# A nanobody against a ubiquinol-cytochrome c chaperone domain-containing protein

The surface we set out to examine was mostly helical, with a short stretch of loop, and it mixed hydrophobic side chains with charged and polar ones. It belonged to our target, a ubiquinol-cytochrome c chaperone domain-containing protein. Every structure and every effect on binding here was computed, and none was measured.

The target sequence: MFLDRWLKPRPAKLAGAKLYASAVGQARSAAFYRDYGVRDSLEGRFELFSLHVIFLVERLKGQGEAAAEASQAVFDAYVKGLDDAFREIGVSDTAVGKKMKKLAGAFYGRLKAYDDAIGGLPETTATREFIARTALEERSEGDAAALTTYVIKVREALAAQPLDALLQGDVTWPNP

The starting nanobody: EVQLVESGGGLVQAGGSLRLSCVASGITISNRIMAWYRQPPGNERDWVATISPTYTLYADSVKGRFTVSRDNAKNTLYLQMNSLEPEDTATYYCWDFRYYIWGQGTLVTVSS

Numbering ran sequentially along each chain, without an antibody scheme. A script chose the mutations, which were all in the binder's CDR loops, and each variant was compared with its parent, the best design so far. The starting nanobody could not be docked with confidence, so we began without reliable contacts.

## 1. Tyr55 to Gly

We started in CDR2, where Tyr55, with no known partner, became Gly. The predicted effect on target engagement was a reduction. The pose stayed uncertain, though removing a ring and loosening the backbone could each have been costly.

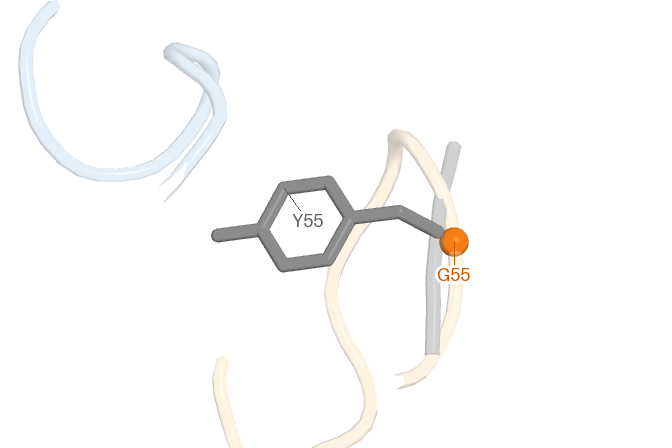
Tyr55 to Gly, with the old binder laid onto the new pose and no target residue near enough to draw; close-ups show old side chains gray, new ones orange and target residues blue. These views use one predicted model apiece and draw its polar contacts as dashes; the text goes by what most predictions agree on, which may be fewer bonds.

## 2. Phe97 to Ile

In CDR3, Phe97, also without established contacts, became Ile. The modelled interaction suffered. No dependable pose emerged, but Ile was still hydrophobic, so size or shape may have mattered.

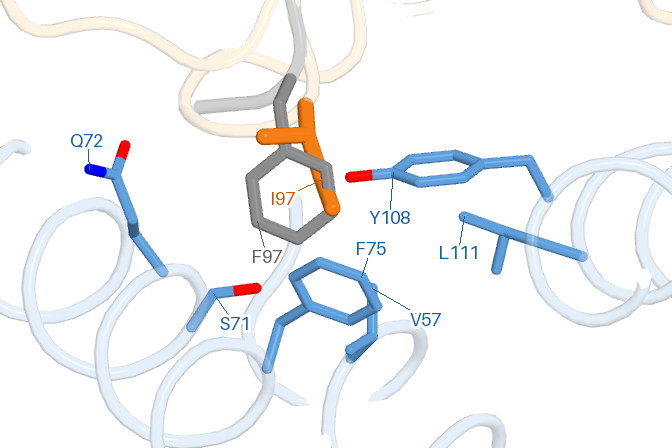
Phe97 to Ile, with target Val57, Ser71, Gln72, Phe75, Tyr108 and Leu111.

## 3. Leu57 to Arg and Tyr100 to Arg

Next, Leu57 in CDR2 and Tyr100 in CDR3, neither reliably placed, both became Arg. The computed binding call was a loss. Added positive charge may have been unwelcome, but we had no trustworthy contacts and could not separate the mutations.

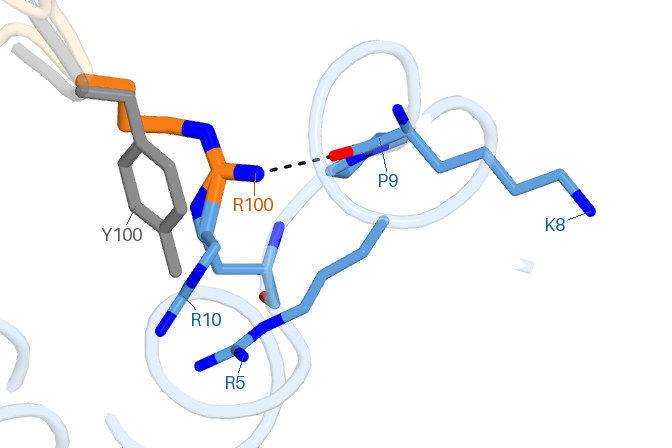
Tyr100 to Arg, with the old binder laid onto the new pose, near target Arg5, Lys8, Pro9 and Arg10.

## 4. Thr50 to Leu and Arg98 to Val

Here Thr50 in CDR2 became Leu and Arg98 in CDR3 became Val, their earlier partners being unknown. Predicted binding stayed about level, and we kept the parent. We did get a pose: Leu50 lay against target Phe75 and Tyr108, and Val98 against target Ala68 and Gln72. Gains and losses may have cancelled.

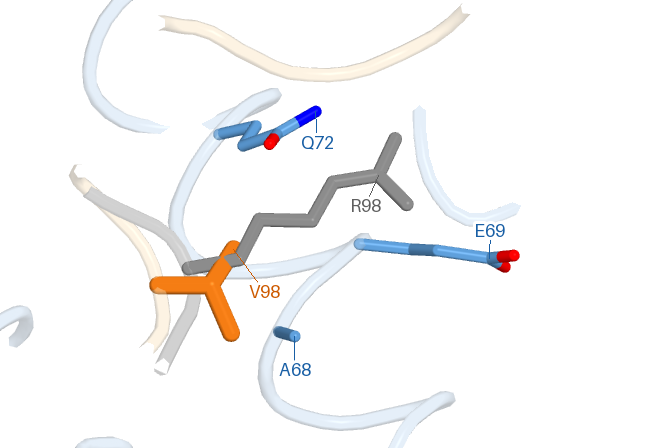
Arg98 to Val, with target Ala68, Glu69 and Gln72.

## 5. Ile33 to Phe

In CDR1, Ile33, whose surroundings were unresolved, became Phe. When we introduced this mutation, we saw looser predicted binding. The ring may have been too bulky, although the docking was too uncertain to say.

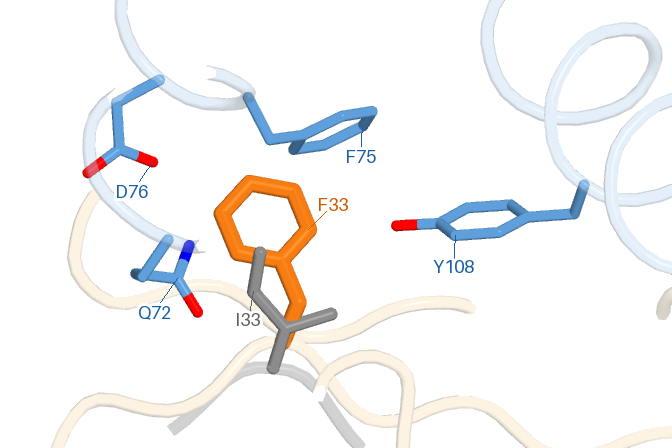
Ile33 to Phe, with target Gln72, Phe75, Asp76 and Tyr108.

## 6. Arg32 to Leu and Tyr99 to Leu

Arg32 in CDR1 and Tyr99 in CDR3, neither with assigned contacts, both became Leu. Predicted engagement fell below the parent's. Each position lost its side-chain hydrogen bonding capacity, but no reliable structure told us whether that mattered.

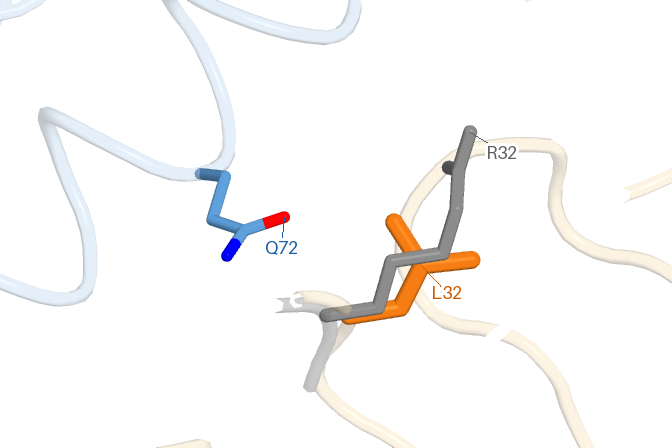
Arg32 to Leu, with target Gln72.

## 7. Phe97 to Tyr

We returned to Phe97, still unplaced, and changed it to Tyr. The computed interaction weakened. The pose remained doubtful, but only a hydroxyl had been added, so perhaps there was no room or partner for it.

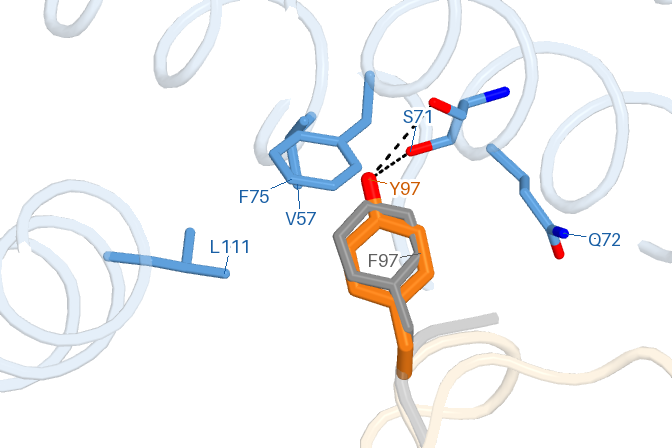
Phe97 to Tyr, with target Val57, Ser71, Gln72, Phe75 and Leu111.

## 8. Arg32 to Asn and Phe97 to Lys

This variant paired Arg32 to Asn with Phe97 to Lys, again without parental contacts to consult. The prediction was a loss of binding. Burying a lysine would have been expensive, but we could neither locate it confidently nor rule out Asn32.

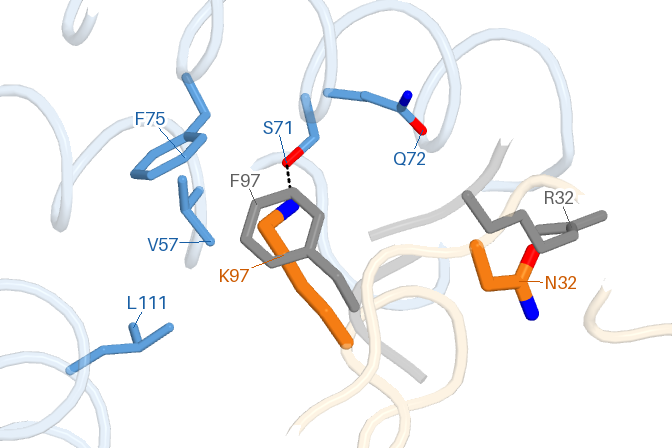
Phe97 to Lys and Arg32 to Asn, with target Val57, Ser71, Gln72, Phe75 and Leu111.

## 9. Tyr100 to Leu

Now Tyr100, its partners still unknown, became Leu on its own. Predicted binding dropped. There was no firm pose, and the shorter side chain may simply have offered less surface.

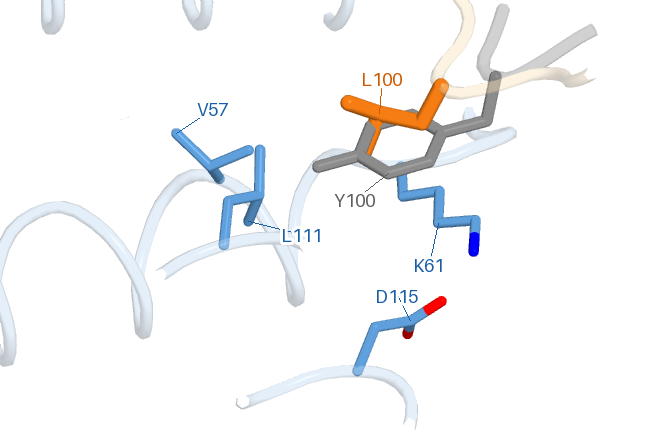
Tyr100 to Leu, with target Val57, Lys61, Leu111 and Asp115.

## 10. Tyr100 to Ile

The same unplaced Tyr100 then became Ile. With this mutation, the model gave looser binding and no settled pose. Together with the Leu result, that suggested a medium aliphatic side chain could not replace tyrosine here.

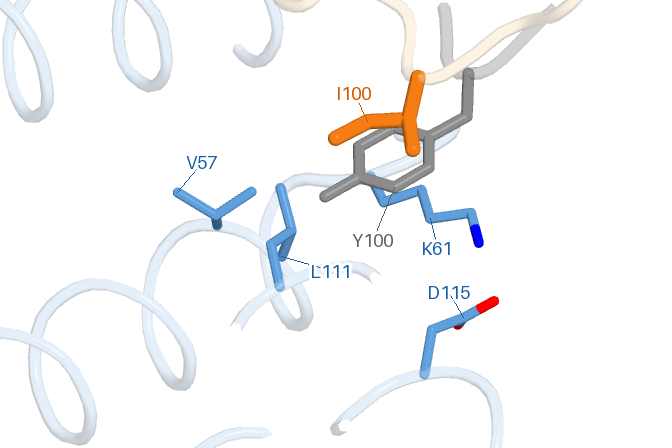
Tyr100 to Ile, with target Val57, Lys61, Leu111 and Asp115.

## 11. Arg32 to Lys and Phe97 to Leu

Two conservative mutations came together, Arg32 to Lys and Phe97 to Leu, at positions without defined contacts. Predicted engagement was comparable to the parent's, so neither was adopted. Lys32 formed a salt bridge with target Glu69, while Leu97 only grazed target Val57, Ser71, Phe75 and Leu111. The charge pair may have offset an underfilled hydrophobic site.

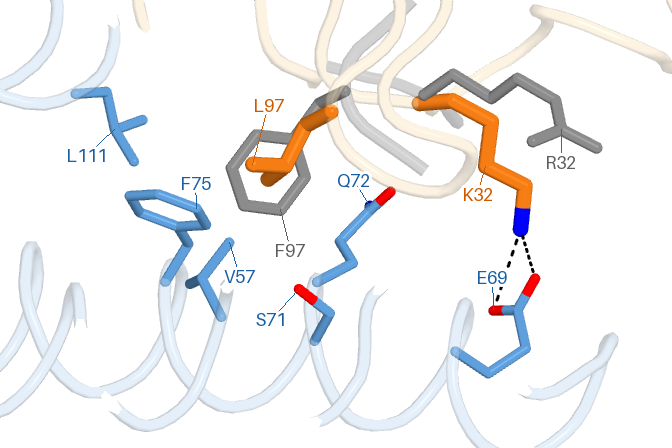
Phe97 to Leu and Arg32 to Lys, with target Val57, Glu69, Ser71, Gln72, Phe75 and Leu111.

## 12. Asn31 to His and Phe97 to Gln

Asn31 in CDR1 became His and Phe97 became Gln, with nothing secure known about what either had touched. The modelled interaction suffered. Another polar residue at position 97 was a plausible cause, but His31 came with it and the docking was unreliable.

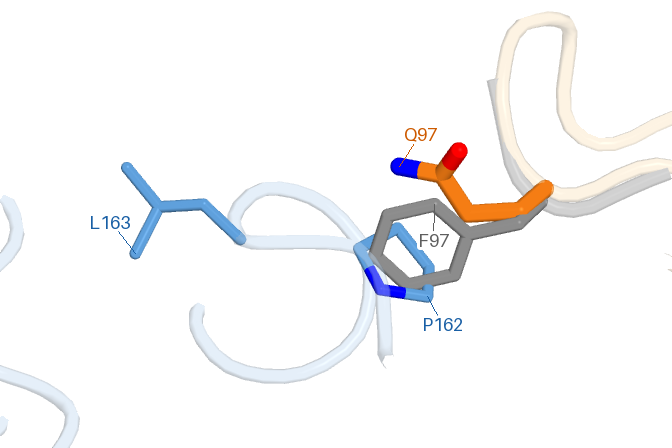
Phe97 to Gln, with the old binder laid onto the new pose, near target Pro162 and Leu163.

## 13. Thr50 to Ile

Thr50, without a known contact in the parent, became Ile. The computed binding call was a large gain, and this variant became the parent. In a now confident pose, Ile50 rested against target Tyr108. Ile kept threonine's branching near the backbone while replacing the hydroxyl with hydrocarbon, which probably suited the aromatic ring. Leu had reached that ring too, without a net gain, but it was differently shaped and came with Val98.

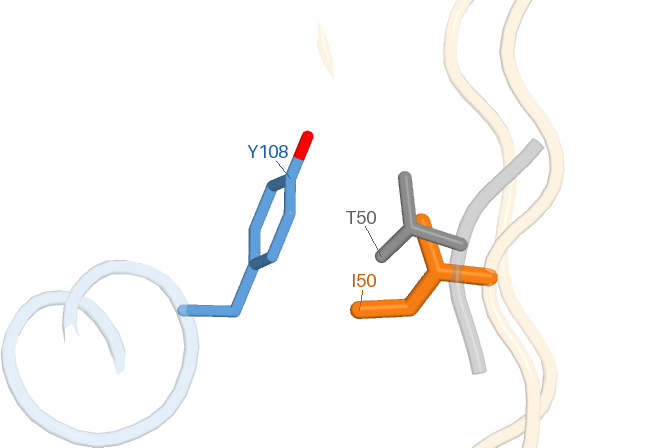
Thr50 to Ile, with target Tyr108.

## 14. Tyr100 to Phe

In the new parent, Tyr100 lay against target Lys61, Leu111 and Asp115, and hydrogen bonded to that aspartate. We changed it to Phe. Predicted binding dropped, so Tyr stayed. Phe100 touched target Val57, Lys61 and Leu111 but lost Asp115, and a new salt bridge from binder Arg98 to target Glu65 did not compensate. The position seemed to need enough reach to meet Asp115.

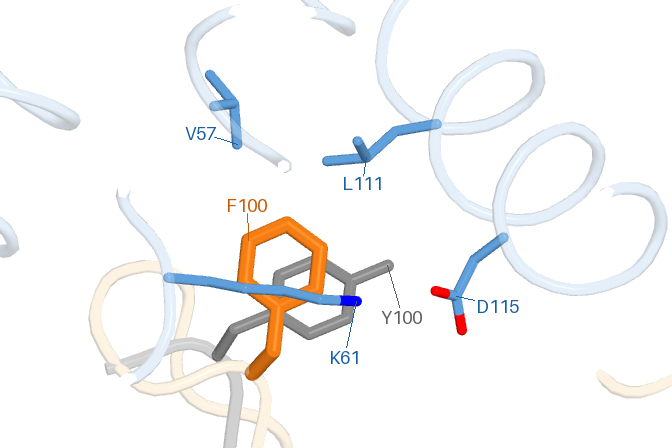
Tyr100 to Phe, with target Val57, Lys61, Leu111 and Asp115.

## 15. Leu57 to Phe

Binder Leu57, nestled against target Lys101, Ala104 and Tyr108, became Phe. What we saw was much looser predicted binding, and the mutation was set aside. The confident pose disappeared, perhaps because this parent could not accommodate the larger ring.

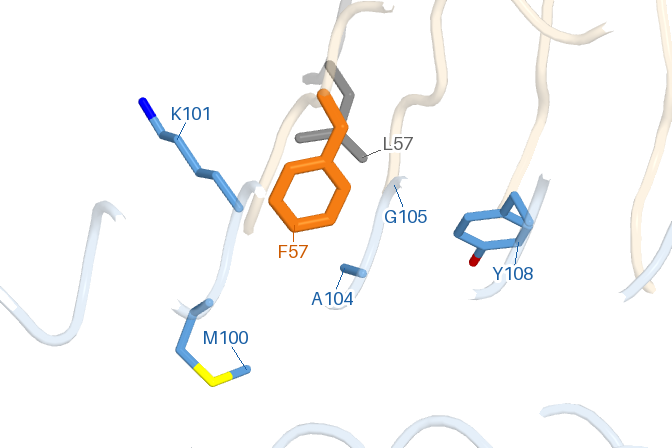
Leu57 to Phe, with target Met100, Lys101, Ala104, Gly105 and Tyr108.

## 16. Arg32 to Tyr

Arg32, which only brushed target Gln72, became Tyr. Predicted engagement improved, and Tyr32 joined Ile50 in the parent. Tyr32 hydrogen bonded to target Glu69, while binder Arg98 gave up a hydrogen bond to target Gln72 and formed a salt bridge with Glu69. The gain may have come from this better pairing around the acidic side chain.

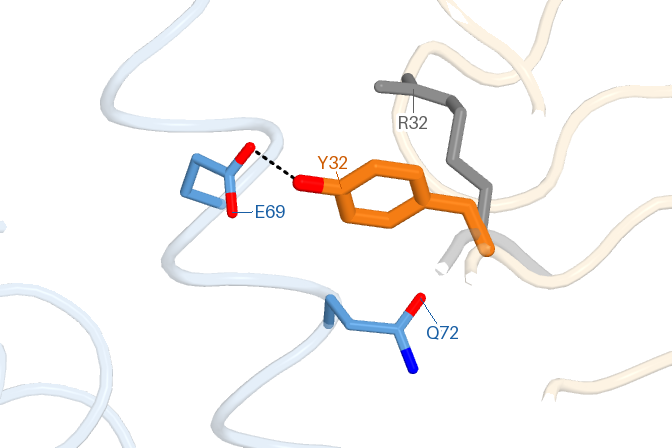
Arg32 to Tyr, with target Glu69 and Gln72.

## 17. Leu57 to Phe and Tyr100 to Trp

Binder Leu57, still against target Lys101, Ala104 and Tyr108, became Phe. Alongside it, Tyr100, against target Lys61, Leu111 and Asp115, became Trp. The modelled interaction benefited, and both mutations were kept.

Phe57 met target Phe75, Lys101 and Ala104, while Trp100 held the tyrosine's packing partners and added target Val57 and Glu58. The backbones of binder Asn31 and Ile33 gained hydrogen bonds to target Gln72, and binder Tyr37 gained one to the backbone of target Tyr108. Meanwhile, binder Tyr55 lost its hydrogen bond to Tyr108, and binder Phe97 left target Phe75 and Leu111.

The interface had apparently resettled, which might explain why Phe57 was now tolerated. Trp100 was never tried alone, and Tyr32 had arrived in the meantime, so neither mutation could take sole credit.

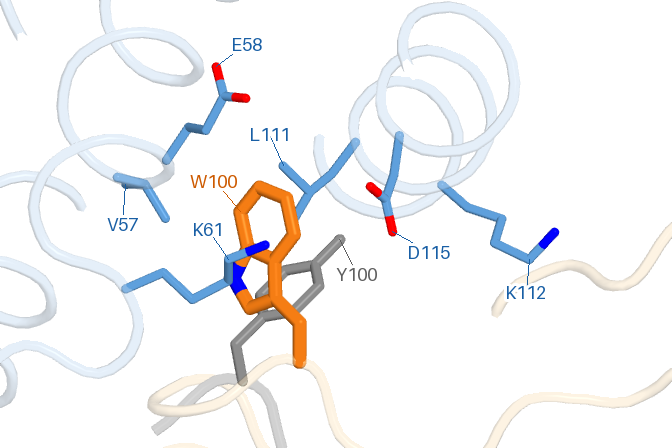
Tyr100 to Trp, with target Val57, Glu58, Lys61, Leu111, Lys112 and Asp115.

## What the predictions favored

That variant was the best overall, carrying Tyr32, Ile50, Phe57 and Trp100. It had a confident modelled interface and far better predicted binding than the start.

The final sequence: EVQLVESGGGLVQAGGSLRLSCVASGITISNYIMAWYRQPPGNERDWVAIISPTYTFYADSVKGRFTVSRDNAKNTLYLQMNSLEPEDTATYYCWDFRYWIWGQGTLVTVSS

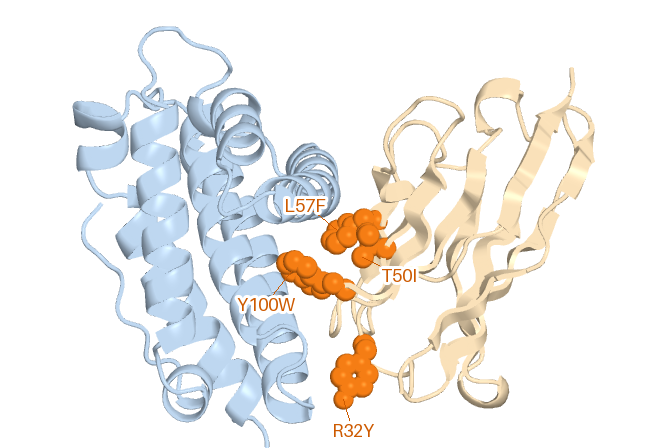
The whole final complex, with the target pale blue, the binder pale orange and side chains differing from the start as orange spheres.

The predictions favored hydrophobic cover for target Tyr108, supplied by binder Ile33, Trp47, Ile50, Trp95 and Phe97. Ile at position 50 was the clearest single gain. Nearby, binder Tyr55 and Phe57 covered target Phe75, and Tyr55 hydrogen bonded to target Asp76.

Binder position 100 favored a large aromatic with a polar group, Tyr or Trp, spanning target Lys61, Leu111 and Asp115. Position 32 favored Tyr, which ended against target Gln72 without its earlier bond to Glu69. Polar anchors completed the interface: CDR1 backbone to target Gln72, binder Arg98 backbone to target Gly62, and framework Asp60 in a salt bridge with target Lys102.

The predictions argued against Leu, Ile or Phe at binder position 100, Gly at 55 and Phe at 33. No variant that replaced Phe97 improved on its parent. Phe57 was favored only in company with Tyr32 and Trp100, so extra bulk there was best avoided as a lone change.